# Side-chain changes in a minibinder against a Dyadobacter BppU N-terminal domain-containing protein

Target sequence, possibly a single domain of the protein: MPTSTTGPATGLDINVYRGDTMERFIQIKRNGVEEQLSDHQFRMQVRSASVVIIELTTDPNGGITFEQTPGGVLALVIDAAKMSTLNPGTYQFDMQQTYAVTGKVKTRFRGTCTITDDVTKPLS

Starting minibinder, 65 residues: NLDEDGDSVTIVLFHYIEKDGKRYPIPEYIGLSKKELRRFLRRKLPGASEKELEKAFKKSWRINQ

This is the structural model for those sequences.
Amino acid sequence: MPTSTTGPATGLDINVYRGDTMERFIQIKRNGVEEQLSDHQFRMQVRSASVVIIELTTDPNGGITFEQTPGGVLALVIDAAKMSTLNPGTYQFDMQQTYAVTGKVKTRFRGTCTITDDVTKPLS
Amino acid sequence: NLDEDGDSVTIVLFHYIEKDGKRYPIPEYIGLSKKELRRFLRRKLPGASEKELEKAFKKSWRINQ
Repeated sequence: MPTSTTGPATGLDINVYRGDTMERFIQIKRNGVEEQLSDHQFRMQVRSASVVIIELTTDPNGGITFEQTPGGVLALVIDAAKMSTLNPGTYQFDMQQTYAVTGKVKTRFRGTCTITDDVTKPLS
Repeated sequence: NLDEDGDSVTIVLFHYIEKDGKRYPIPEYIGLSKKELRRFLRRKLPGASEKELEKAFKKSWRINQ
């Protein structure tokens, strides 16, 4: 499942309990060097068939922020309240990187997001 | 993972755990090309023979599927 071509990385699987905050980090490097994230916009959609269930973006409050240490790291966050509204199941996602200067768009990875029902209900 | 211009783009998905007040990254997915994985392993195992590097590569590649 590792990619060795110009296509996106595939086979990622994010597992999260319903009602937990989903917090994951993605480090991107170009030729071994941490990507200069400020040159880019990022957008991630989680879908059930043709319906977008969750969209994360680097827009303000869009759910994707840049970590300063270490560099080249995206923080992806879906708060617990939003997670609690989702049905258990397996969903598809991908993420696109848009270059600010050229407008070029690259799909960087795609995979599945599996939401598992929890035994203990969330407080928030 | 290669861009059209031949640049190597690598992606690591991870989460943190906390121990003794410090955060430790725990990789869940490492999206390295075969060339990049070999280079990464050579840097991490500087005294390893080519045979040892190939064994490490095959193990890591299988896990990174």

The site on this BppU N-terminal domain-containing protein centred on a strand running from target F25 to N31, which paired with the binder's second strand through backbone hydrogen bonds. Alongside lay the target's hydrophobic L12, I14, I26, V73 and F109, and a basic patch formed by its R30, K106 and R108. All structures and shifts in binding described here were computed, and none was checked by experiment.

## Design 1: N64R

N64R, in the binder's second helix, ranked level with the starting design. The asparagine had rested against target P2, whereas arginine found no lasting partner, and binder W61 also lost P2. That contact therefore appeared dispensable. The starting design remained the running best.

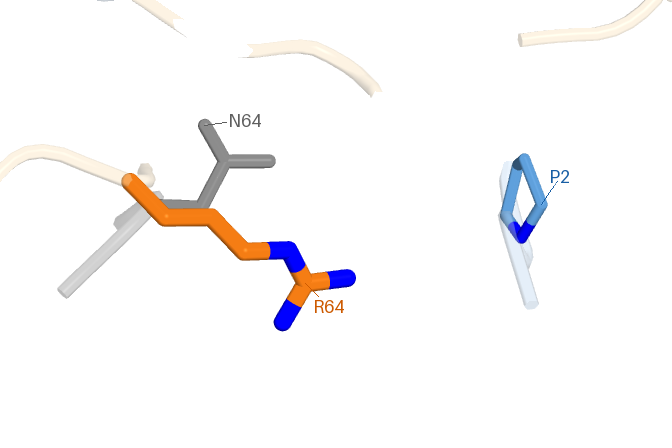
N64R beside target P2, with the old side chain in gray, the new one in orange and the target in blue. Only one of the repeated predictions is pictured each time, with dashes for its possible hydrogen bonds; a bond that most other predictions lack is treated as absent in the text.

## Design 2: D3S/L32V

Combining D3S in the first strand with L32V in a loop left predicted binding about the same. Serine gave up the aspartate's salt bridges to target R30 and R108 and its hydrogen bond to target Y99, while either residue at binder position 32 only grazed target T3. The contacts did not explain why these losses cost so little. Neither change was kept.

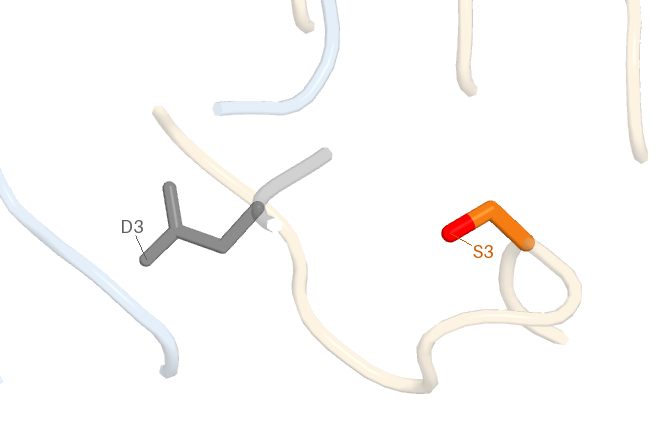
D3S, with the old binder superimposed on the new pose and no target residue near enough to show.

## Design 3: Y16E

The second-strand change Y16E ranked neither higher nor lower and was set aside. Glutamate lay against target F25 as tyrosine had, and binder R23 gained a salt bridge to target E23. An aromatic ring seemed unnecessary at this position.

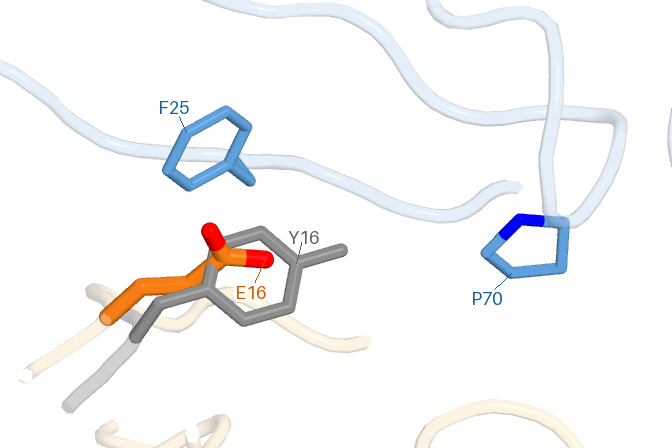
Y16E with target F25 and P70.

## Design 4: L2Y

With L2Y in the first strand, the ranking held steady and the running best stood. Tyrosine preserved the backbone hydrogen bond to target T5 and added contact with target S4, while binder N1 gained hydrogen bonds to target T5 and P8. Binder R43, however, came close to the like-charged target K29, which may have offset those gains.

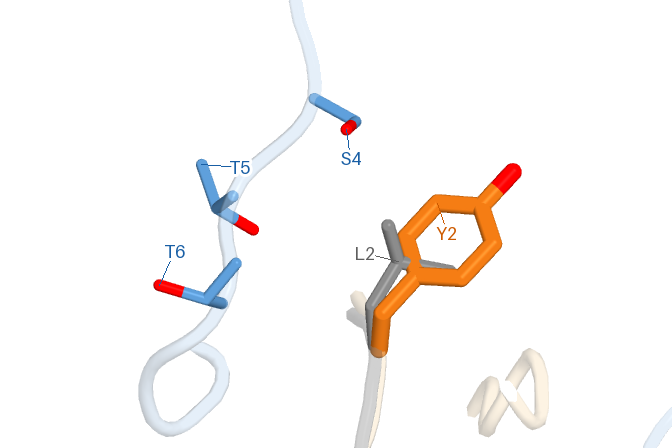
L2Y alongside target S4, T5 and T6.

## Design 5: D7R

D7R, in the second strand, was predicted to diminish binding and was rejected. The aspartate had formed a salt bridge with target R30 and a hydrogen bond with target N31. With arginine, the binder could not be placed reliably, plausibly because attraction to target R30 had turned into repulsion.

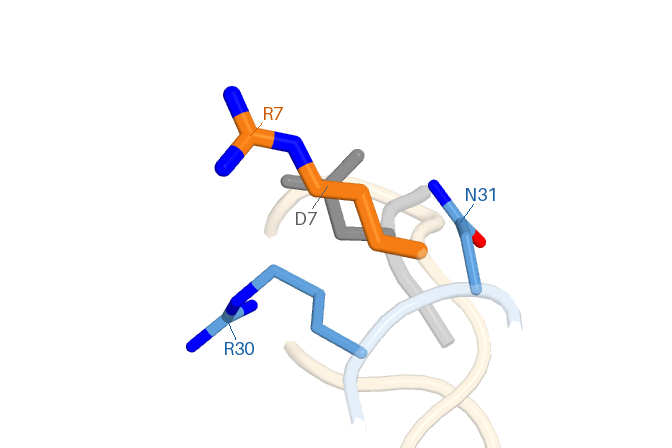
D7R with target R30 and N31.

## Design 6: F14E/L32M

F14E/L32M ranked far lower than the running best and was discarded. In the second strand, binder F14 had made a backbone hydrogen bond to target F25 and nestled against target F25 and V73; the binder's loop residue L32 had only brushed target T3. The new complex had no dependable arrangement. A charge on that hydrophobic surface was the likelier cause, although the changes were not tested separately.

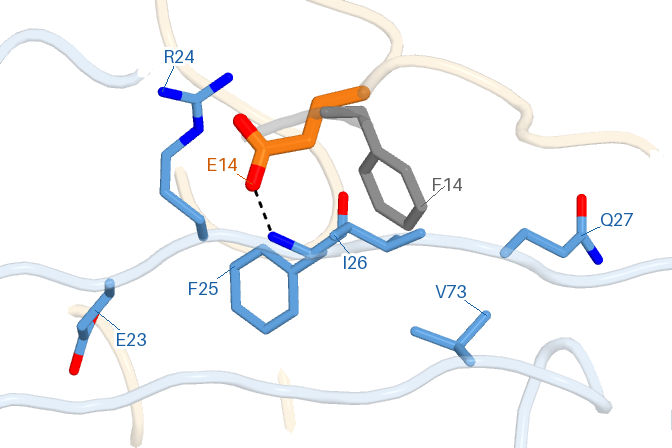
F14E among target residues including F25, I26, Q27 and V73.

## Design 7: V9I

Predicted binding was essentially unaltered by V9I in the second strand. Valine had leaned on target R108, and the larger isoleucine reached target R30 as well. The extra contact brought no evident benefit, so valine stayed.

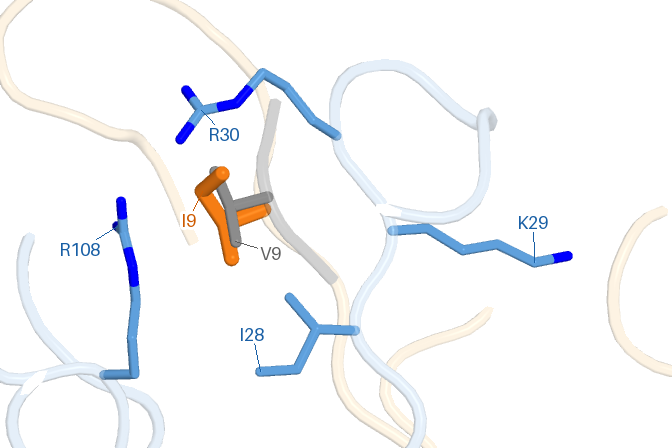
V9I near target I28, K29, R30 and R108.

## Design 8: V9Y

V9Y, at the same position, ranked on a par with the running best and was not adopted. Tyrosine touched target R30 and R108 and hydrogen-bonded to target Y99 and R108. Meanwhile, binder D3 lost its links to target R30 and Y99, suggesting that one set of polar contacts had been traded for another.

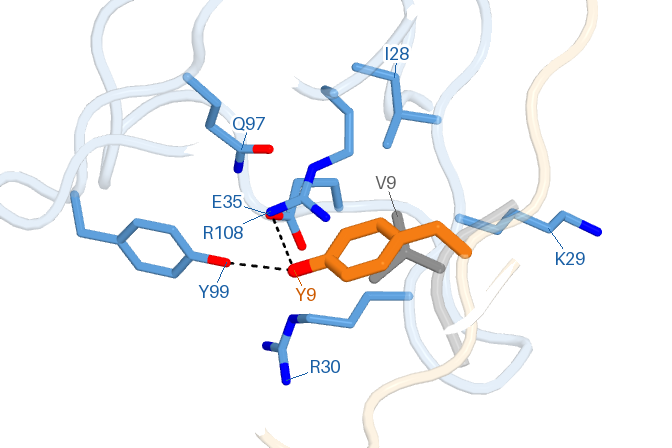
V9Y surrounded by target residues including R30, Y99 and R108.

## Design 9: E28I

The loop change E28I was predicted to boost binding and gave a new running best. Glutamate had formed a salt bridge with target R24, which isoleucine scarcely reached. The pose shifted, separating binder Y29 from target L12 and binder W61 from target P2. These losses did not explain the gain, though releasing the salt bridge may have let the binder settle more favorably.

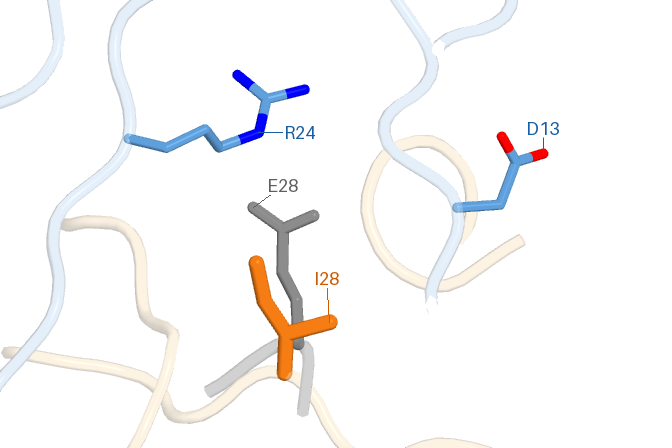
E28I with target D13 and R24.

## Design 10: L13V

L13V, in the second strand, ranked lower than the running best, which now carried E28I, and was dropped. Leucine had sat against target I26 and F109. Valine met target L12 instead, and the pose moved. The shorter side chain probably could not reach as far into this hydrophobic patch.

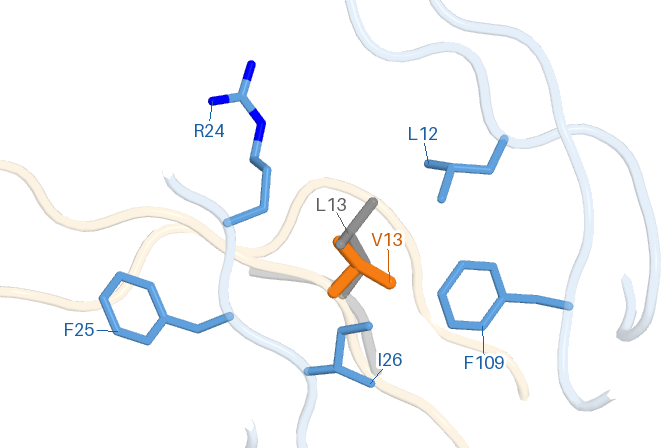
L13V among target L12, R24, F25, I26 and F109.

## Design 11: D3E/I63V

D3E/I63V made no appreciable difference to the ranking and was not carried forward. In the first strand, glutamate retained the salt bridge to target R108 and also lay along target R30 and K106. In the second helix, valine maintained the isoleucine's contact with target R24. Both changes conserved side-chain chemistry, which may explain why they were tolerated.

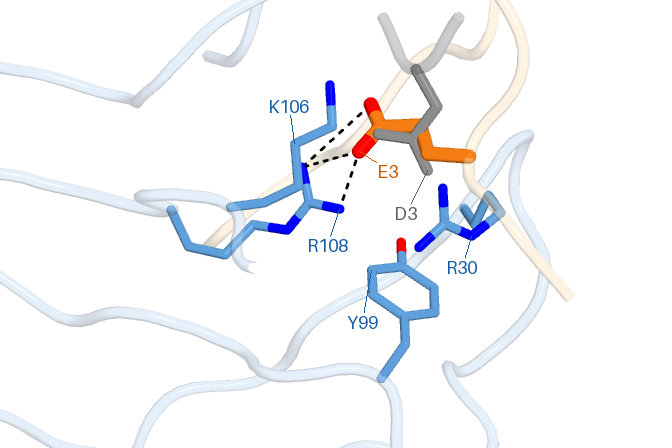
D3E with target R30, Y99, K106 and R108.

## Design 12: N1E

At the binder's amino terminus, N1E left the ranking much as it was. Asparagine and glutamate each made only marginal contact with target T5, so the added charge apparently had no partner. The asparagine was retained.

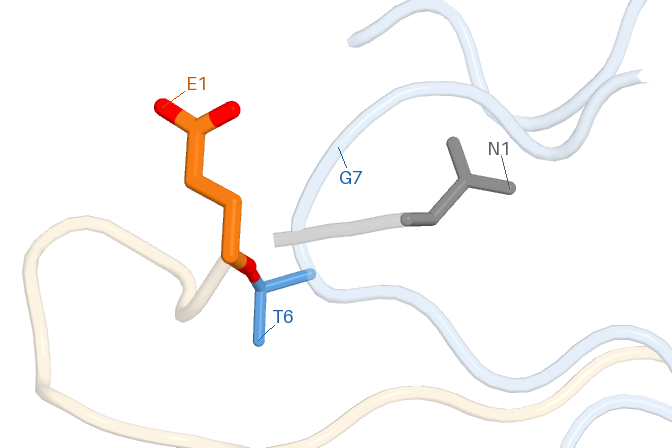
N1E near target T6 and G7, with the old binder overlaid on the new pose.

## Design 13: V9D/F14N

The second-strand pair V9D/F14N was predicted to diminish binding sharply and was rejected. Binder V9 had contacted target R108, and binder F14 had covered target F25 and V73. With polar residues at both positions, no reliable pose emerged. As in design 6, the result was consistent with a need for the phenylalanine, but V9D could also have contributed.

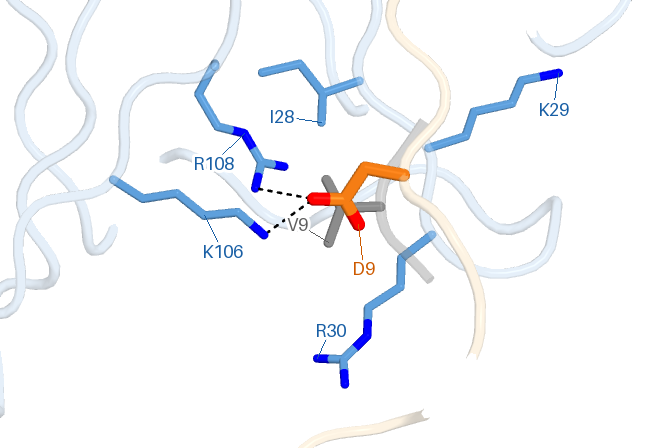
V9D with target I28, K29, R30, K106 and R108.

## Design 14: L2I

L2I, in the first strand, ranked higher and joined E28I in the running best. In the preceding best, leucine had only skimmed target T6. With isoleucine, the starting design's backbone hydrogen bond to target T5 returned, and binder I11 gained contact with target L12. Beta-branched residues favor extended backbones, so isoleucine may have steadied this short strand against the target.

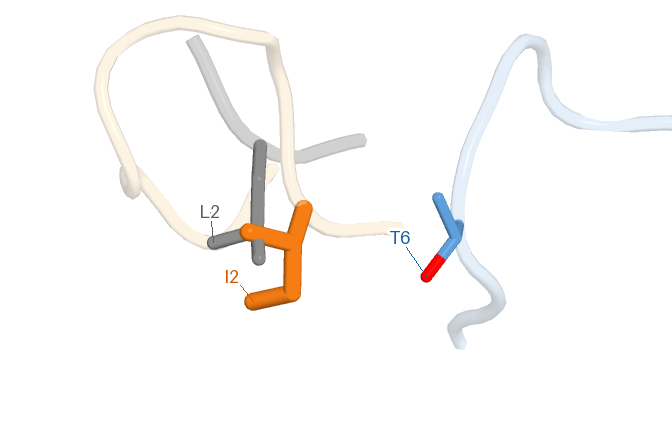
L2I beside target T6.

## Design 15: N64R

On the L2I/E28I background, N64R was predicted to diminish binding, and the running best stood. Both asparagine and arginine made only glancing contact with target N15, offering no local explanation. Elsewhere, binder D5 lost a salt bridge to target K104, which may have mattered. The same change had been neutral in design 1, so its effect seemed to depend on the rest of the binder.

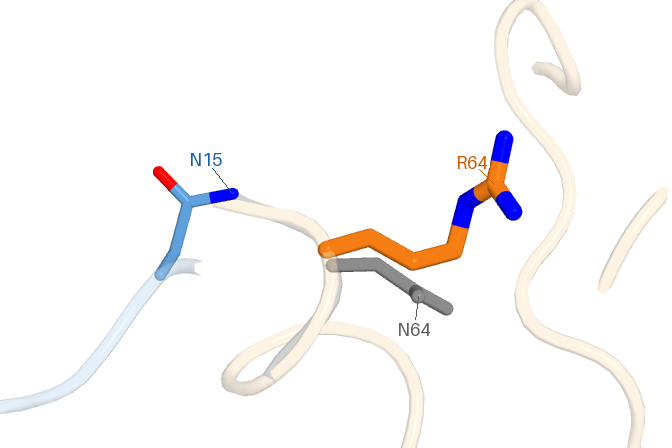
N64R beside target N15.

## Design 16: I30P/N64R

Pairing the loop change I30P with N64R was predicted to boost binding, and both entered the running best. Binder I30 had hardly reached target D13, proline had no persistent target contact, and binder R64 stayed at the fringe of target N15. The new contacts arose in the second strand, between binder I11 and target I28 and between binder L13 and target R24.

Because N64R alone had ranked lower on the same background, the improvement pointed to I30P, at least in the presence of the arginine. Proline restricts backbone motion and may have shaped the loop so that the second strand seated better.

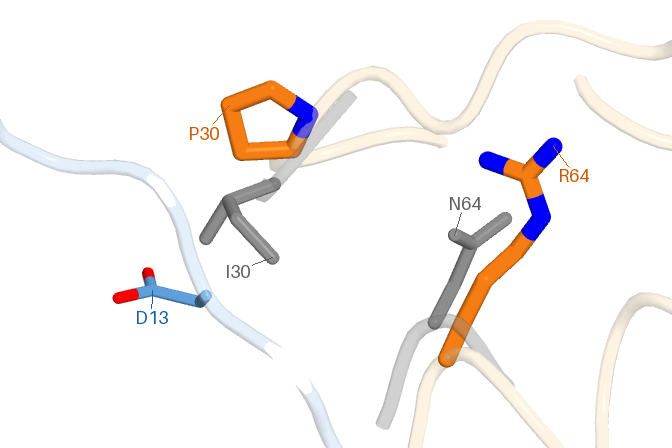
I30P and N64R, shown with target D13.

## Design 17: L13N

The second-strand change L13N ranked far lower and was not kept. Leucine had fitted against target I14, R24 and I26, whereas asparagine held no stable contact and the binder adopted a different pose. Together with L13V, this suggested that the position needed both hydrophobicity and reach: asparagine is close to leucine in size, but its amide is poorly suited to nonpolar surroundings.

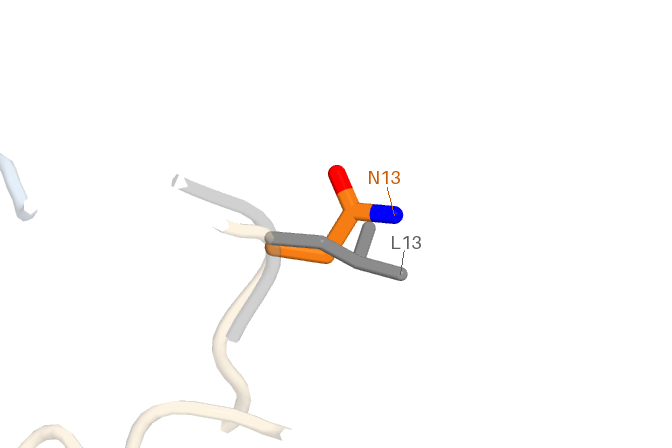
L13N, with the old binder aligned to the new pose and no target residue within drawing distance.

## Design 18: R23A/R62Q

R23A/R62Q was predicted to diminish binding greatly, and both arginines were retained. Binder R23, in the third strand, had formed a salt bridge with target E67. Binder R62, in the second helix, had rested on target Y17 and paired with target D20 and D118. Neither replacement kept a steady hold on the target, and the binder sat differently. These charge pairs probably helped to orient it, although their separate contributions were not resolved.

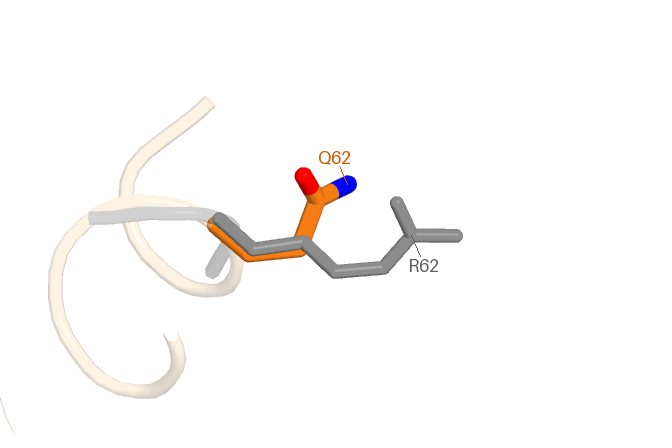
R62Q, with the old binder placed over the new pose and no target residue close enough to appear.

## The final design: L2I/E28I/I30P/N64R

Design 16 was the best overall. It ranked far higher than the starting design, and its interface was predicted with confidence.

Final sequence: NIDEDGDSVTIVLFHYIEKDGKRYPIPIYPGLSKKELRRFLRRKLPGASEKELEKAFKKSWRIRQ

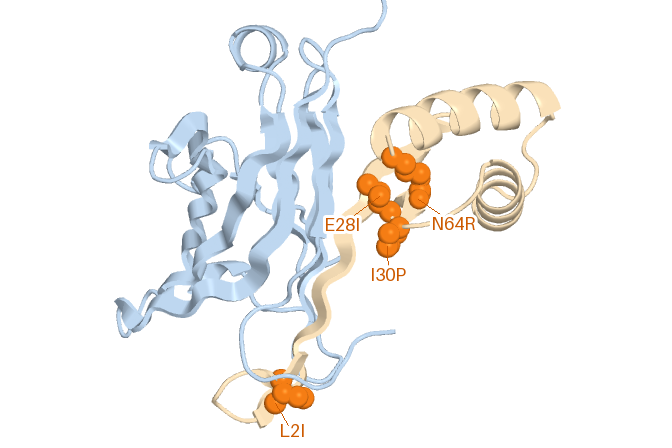
The whole final complex, with the target in pale blue, the binder in pale orange and side chains that differ from the start as orange spheres.

## What the target favored in a binder

The predictions favored a binder strand whose S8, T10, V12 and F14 paired with the backbone of target N31, K29, Q27 and F25. Hydrophobic side chains supported this pairing, with binder I11 against target L12, I28 and F109, binder L13 against target I14 and I26, and binder F14 against target F25 and V73. Leucine was preferred at binder position 13 over a shorter or polar residue. Both designs with a polar or charged residue at position 14 ranked far lower, although each carried another change.

Around this core, the predictions favored complementary charges. Binder D7 faced target R30, and binder D3, E4 and D5 met the wider basic patch, though D3 appeared replaceable. Binder R23 engaged target E67, and binder R62 engaged target D20 and D118. Reversing the charge at position 7 and removing both arginines together were changes to avoid.

The predicted gains came with isoleucine at binder positions 2 and 28 and proline at position 30, the last tested only alongside R64. These residues probably acted through backbone shape and seating, whereas larger side chains that added contacts, as in L2Y, V9I and V9Y, brought no predicted gain in binding.